# Substitutions in a minibinder against a Bacillus IDEAL domain-containing protein

Target, an IDEAL domain-containing protein from Bacillus: MKFKIGQSVLISSRGVVGKVVKATHHVSIEKGKELSVIKYKVEVDGLLYAQEFDESLLTYEDKEFRKIKIAEINSLIDQALDTKDKDWFIELNLQRKTLEEGLVE

Starting minibinder, 94 residues: SLVSRLLEDFEVEDVRIEGNELVVRARKDGNPVLIRIEKLPNKLIIEFEVETEEGKGVIIIIHEGGEYELILGLDASLDRMRRWLSEFREVVKQ

The site centred on an exposed strand of the target, whose Ala23, His25, Val27 and Ile29 made backbone hydrogen bonds with binder strand 6. The following binder loop reached target Ile5 and Lys22. Binder helix 2 lay across the target strand, with its Arg89 and Lys93 forming salt bridges to target Glu34.

All structures and binding effects here, however plausible, were computed rather than measured. Substitutions always refer to the binder, and each design was compared with the best so far, called the template.

## Design 1: p.Glu67Lys/p.Leu74Lys

In strand 6, Glu67 sat against the like-charged target Glu30, and Leu74 paired its backbone with target Ala23. Predicted binding was reduced. The complex could not be placed reliably, so contacts could not explain the loss or assign it to either substitution.

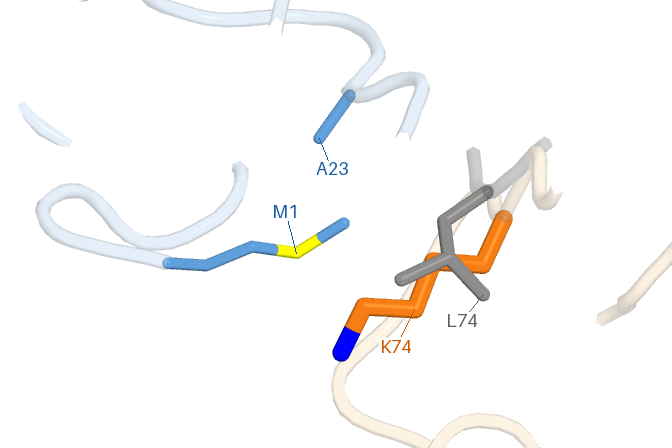
The p.Leu74Lys substitution near target Met1 and Ala23, with the old side chain gray, the new one orange and target residues blue. Here and below, any dashes link polar atoms that lie close in one sampled model; some don't hold up in repeat predictions, and the text doesn't count them.

## Design 2: p.Ala76Val/p.Leu85Asn

Loop residue Ala76 grazed target Ile5, while Leu85 in helix 2 rested on target His25. This design was a far poorer predicted binder, with no dependable binding geometry. A polar amide may have spoiled the helix's packing, but the valine could also have contributed.

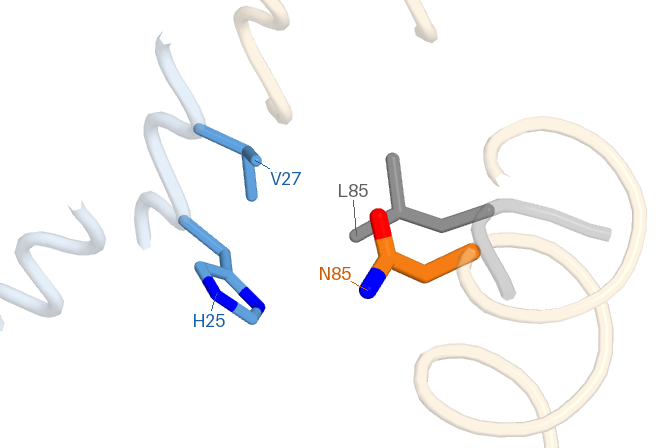
The p.Leu85Asn substitution overlaid on the template's pose, beside target His25 and Val27.

## Design 3: p.Ser77Asn

Ser77, in the loop, hydrogen-bonded to the backbone of target Ile5. Predicted binding was improved, and this became the template. Asparagine kept the bond and added packing against target Lys4 and Ile5, probably because its larger side chain filled space that serine left open.

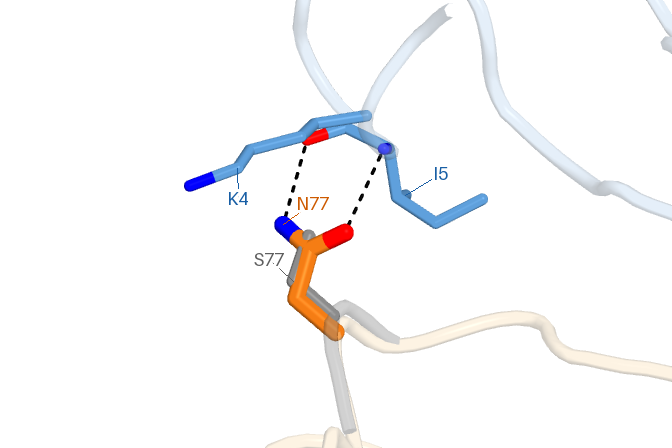
The p.Ser77Asn substitution beside target Lys4 and Ile5.

## Design 4: p.Arg82Glu

Arg82 in helix 2 leaned on target Met1. The design was predicted to bind more tightly and was carried forward. Both Glu82 and the binder's Asp79 now formed salt bridges with target Lys4, suggesting that the charge reversal made this helix a better partner for the lysine.

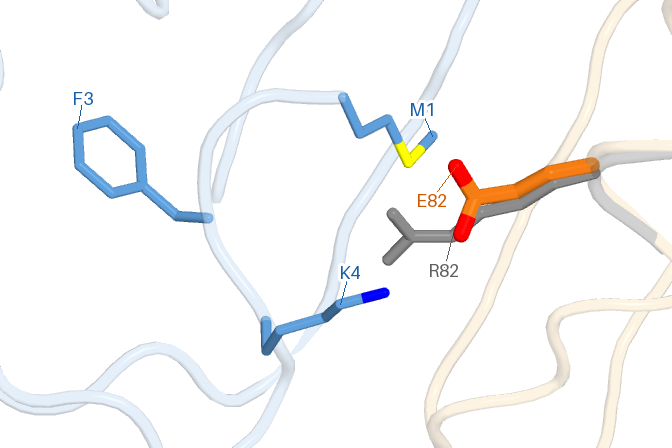
The p.Arg82Glu substitution with target Met1, Phe3 and Lys4.

## Design 5: p.Asn77His

Asn77 touched target Lys4 and Ile5 and bonded to the latter's backbone. The predicted effect was negative, so asparagine stayed. Histidine retained only the contact with target Lys4, and binder Asp79 lost its salt bridge. The ring probably could not reproduce the amide's hydrogen-bond geometry.

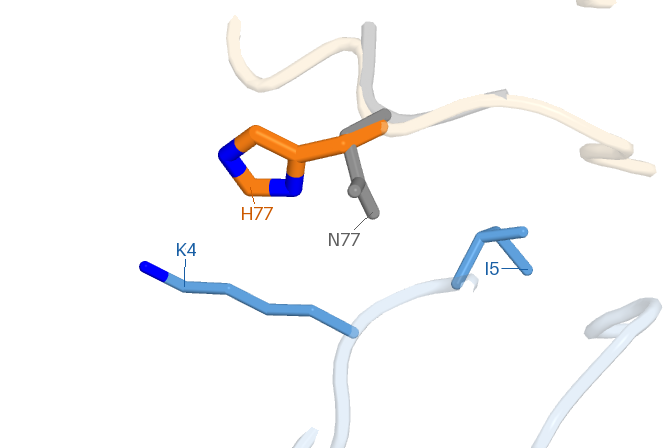
The p.Asn77His substitution beside target Lys4 and Ile5.

## Design 6: p.Glu67Lys/p.Gly73Thr

Glu67 still faced target Glu30, while Gly73, further along strand 6, hardly reached target Ala23. The pair was predicted to improve binding, and both entered the template. Lys67 lay against target Glu30 without a salt bridge, and Thr73 met target Lys22.

Relief of charge repulsion, added packing and threonine's preference for strands could all have helped, although neither substitution was tested alone. Since Lys67 was acceptable here, Lys74 became the likelier culprit in design 1.

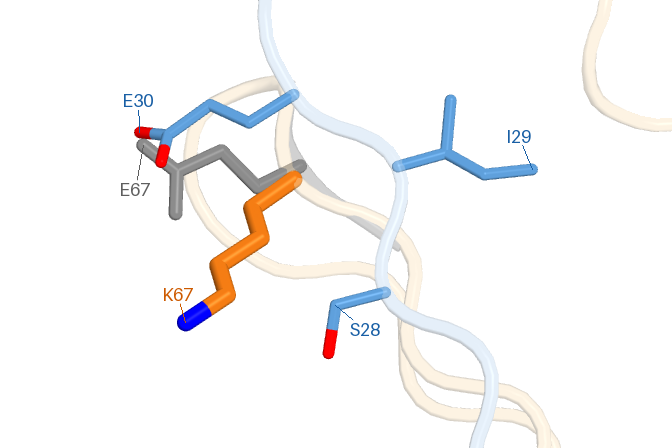
The p.Glu67Lys substitution with target Ser28, Ile29 and Glu30.

## Design 7: p.Leu72Asn

Leu72 in strand 6 contacted target Met1 and paired its backbone with target His25. Predicted binding was essentially unchanged, and leucine stayed. Asparagine kept the pairing but lost the methionine contact, and binder Asp79 lost its salt bridge. A new hydrogen bond from binder Glu82 to target His25 may have compensated.

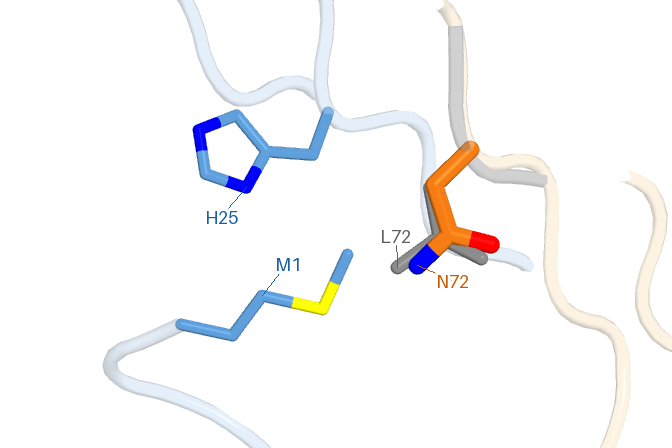
The p.Leu72Asn substitution near target Met1 and His25.

## Design 8: p.Leu70Lys/p.Leu74Glu

Leu70 and Leu74 made backbone bonds to target Val27 and Ala23 respectively, and Leu74 also touched target Met1. Predicted binding was greatly reduced, and no credible complex emerged. Charges on this largely nonpolar face of the strand may have been costly to bury, though their separate effects were unknown.

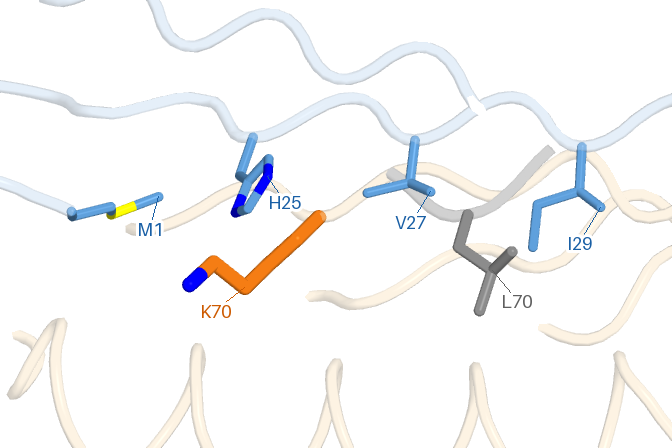
The p.Leu70Lys substitution overlaid on the template's pose, with target Met1, His25, Val27 and Ile29.

## Design 9: p.Ile71Ala/p.Asn77Gln

Strand residue Ile71 lay against target His26, and Asn77 held the loop to target Lys4 and Ile5. The design was predicted to bind more weakly. Alanine only brushed target His25 and His26, while glutamine kept the bond to target Ile5 but no longer packed against it. Binder Asp79 also lost its salt bridge. Poorer packing at either substituted position could account for the result.

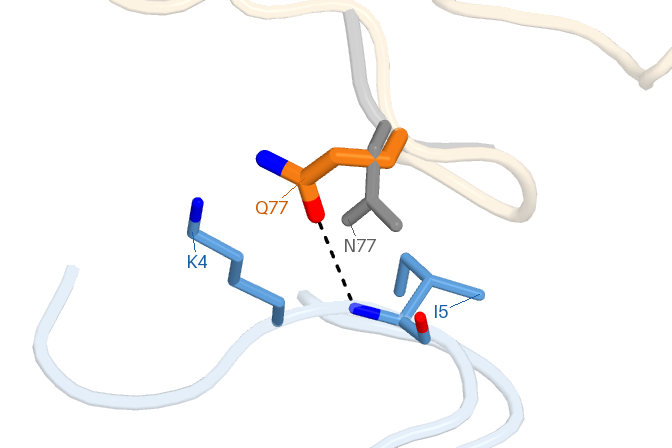
The p.Asn77Gln substitution beside target Lys4 and Ile5.

## Design 10: p.Glu82Ile

In this template, Glu82 rested on target Met1 and no longer bridged to target Lys4. The predicted effect was neutral, and glutamate was retained. Isoleucine covered the same methionine, suggesting that design 4 owed more to removing arginine than to adding an acid.

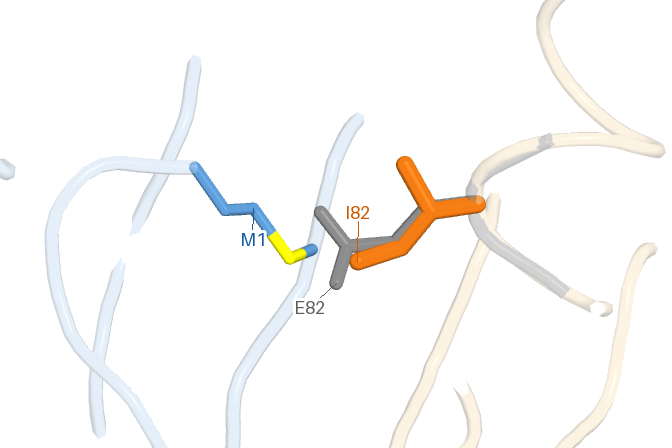
The p.Glu82Ile substitution next to target Met1.

## Design 11: p.Leu72Pro/p.Asp79His

Leu72 paired with target His25, and Asp79 in helix 2 formed a salt bridge with target Lys4. These substitutions were predicted to impair binding severely, leaving the binder's placement uncertain. Proline lacks a backbone NH and probably disrupted strand pairing, although losing the acid may have added to the damage.

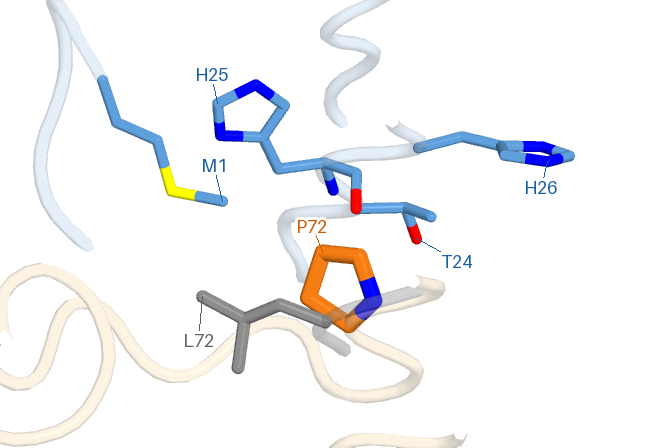
The p.Leu72Pro substitution overlaid on the template's pose, with target Met1, Thr24, His25 and His26.

## Design 12: p.Leu72Gly

This substitution removed the Leu72 side chain, which had touched target Met1. The result was a much poorer predicted binder. The backbone bond to target His25 survived, but binder Asn77 lost its hold on target Lys4 and Ile5, and binder Leu78 moved against the target instead.

Because asparagine was tolerated at position 72, lost hydrophobic contact alone seemed an insufficient explanation. Glycine's flexibility may have loosened the strand and shifted the loop.

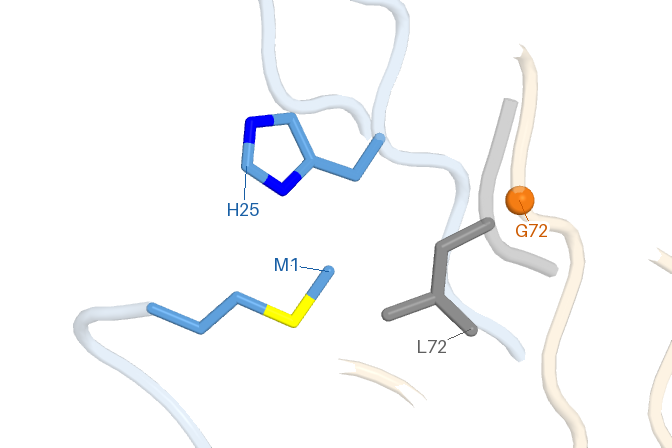
The p.Leu72Gly substitution near target Met1 and His25.

## Design 13: p.Glu69Thr

Glu69 in strand 6 hydrogen-bonded to target His26. Predicted binding stayed about level, so the template stood. Threonine, a good strand former, packed against that histidine instead, apparently an even trade.

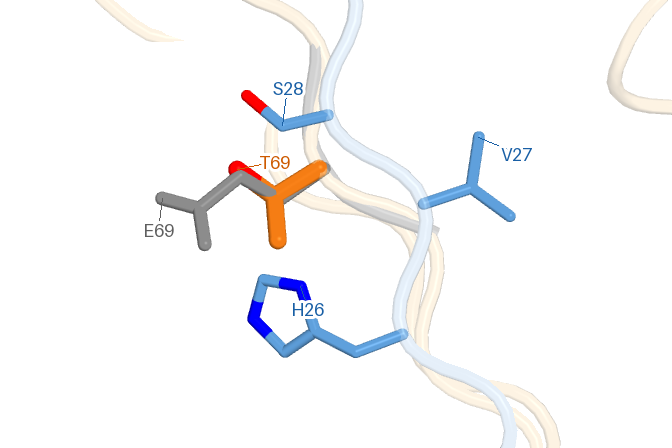
The p.Glu69Thr substitution with target His26, Val27 and Ser28.

## Design 14: p.Ser4Arg/p.Glu69Asp

Binder Ser4 in helix 1 had no lasting target contact, whereas Glu69 bonded to target His26. The design was a comparable predicted binder and was not kept. Arg4 made no steady contact either, while Asp69 bonded to target His26 and Ser28. The extra bond may have offered little over hydration.

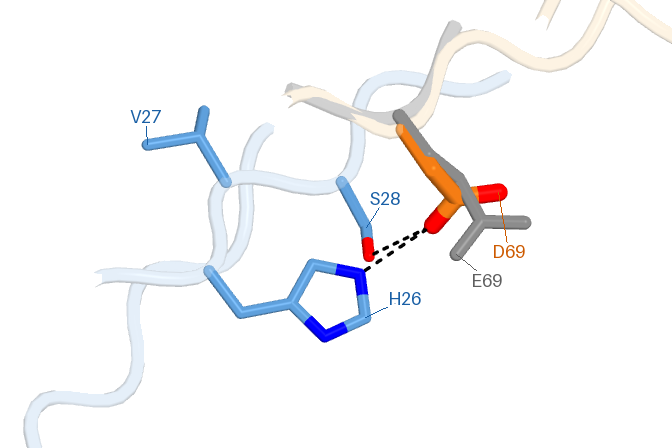
The p.Glu69Asp substitution with target His26, Val27 and Ser28.

## Design 15: p.Leu70Ile

Leu70 shared a backbone hydrogen bond with target Val27. Predicted binding was about the same, and leucine remained. Isoleucine preserved the bond, as expected for a similarly sized hydrophobic residue well suited to strands.

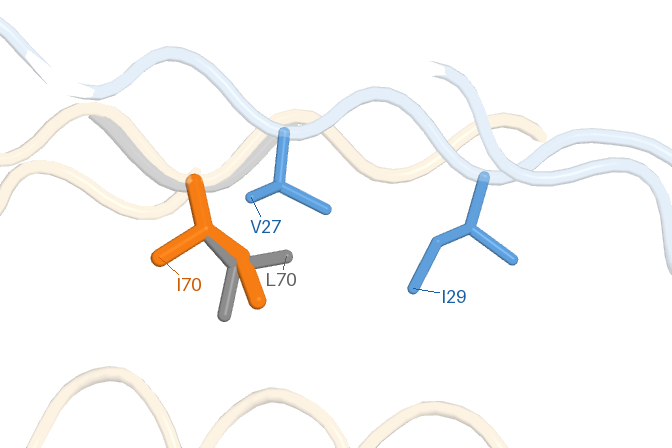
The p.Leu70Ile substitution near target Val27 and Ile29.

## Design 16: p.Asp75Ile/p.Arg89Pro

Loop residue Asp75 skimmed target Ile5, Val21 and Lys22. Arg89 in helix 2 lay on target Val27 and formed a salt bridge with target Glu34. The predicted effect was strongly negative, with no trustworthy docked arrangement. Proline removed the charge and probably distorted the helix, but its effect could not be separated from that of Ile75.

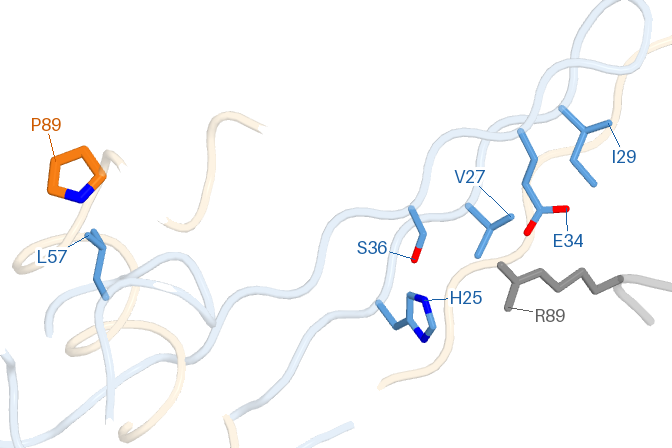
The p.Arg89Pro substitution overlaid on the template's pose, with target residues including Val27, Ile29 and Glu34.

## Design 17: p.Ile71Trp

Ile71 sat against target His26. Predicted binding was effectively unchanged, and isoleucine was kept. Tryptophan reached both Thr24 and His26 of the target, so this face apparently had room for bulk without rewarding it.

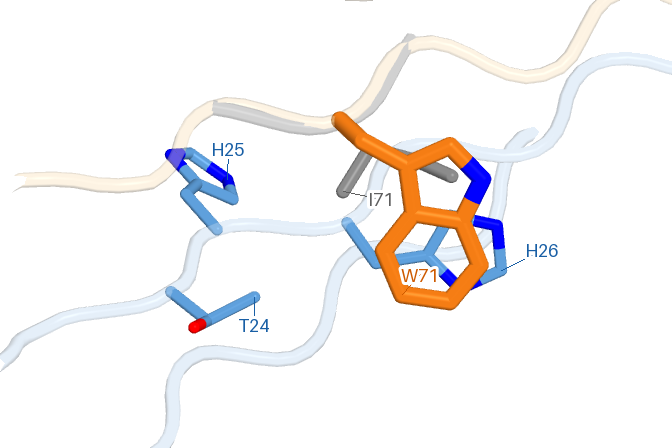
The p.Ile71Trp substitution with target Thr24, His25 and His26.

## The resulting design and what the target wants

Design 6 was the best overall. It carried p.Glu67Lys/p.Gly73Thr/p.Ser77Asn/p.Arg82Glu and was a far better predicted binder than the start, with a confidently modelled interface.

Final sequence: SLVSRLLEDFEVEDVRIEGNELVVRARKDGNPVLIRIEKLPNKLIIEFEVETEEGKGVIIIIHEGGKYELILTLDANLDRMERWLSEFREVVKQ

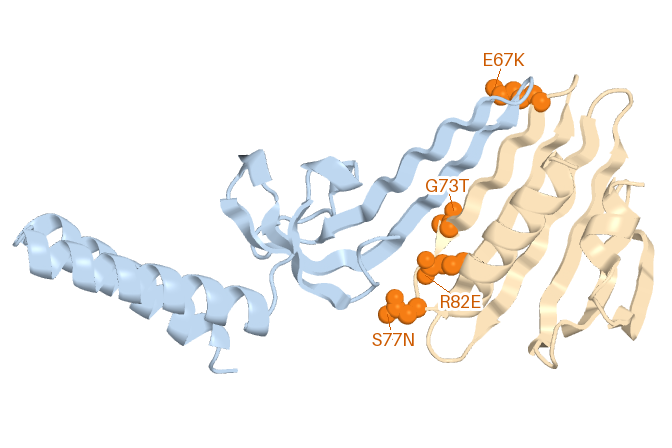
The final complex, with the target pale blue, the binder pale orange and side chains differing from the start as orange spheres.

The predictions favored a regular binder strand, pairing through positions 68, 70, 72 and 74 with target Ile29, Val27, His25 and Ala23. Leucine or isoleucine suited 70, leucine or asparagine suited 72, and leucine remained the choice at 74. On the other face, 69 accepted several polar residues and 71 accepted large hydrophobic ones, while Lys67 and Thr73 were favored as a pair.

Beyond the strand, the predictions preferred binder Asn77 against target Lys4 and Ile5, and glutamate or isoleucine over arginine at 82. Helix 2 also supplied Leu85 against target His25, and basic Arg89 and Lys93 toward target Glu34.

The clearest things to avoid were glycine at binder position 72 and histidine at 77. Designs with paired substitutions also argued, less directly, against proline in the strand or helix, charges at 70 or 74, alanine at 71 and asparagine at 85.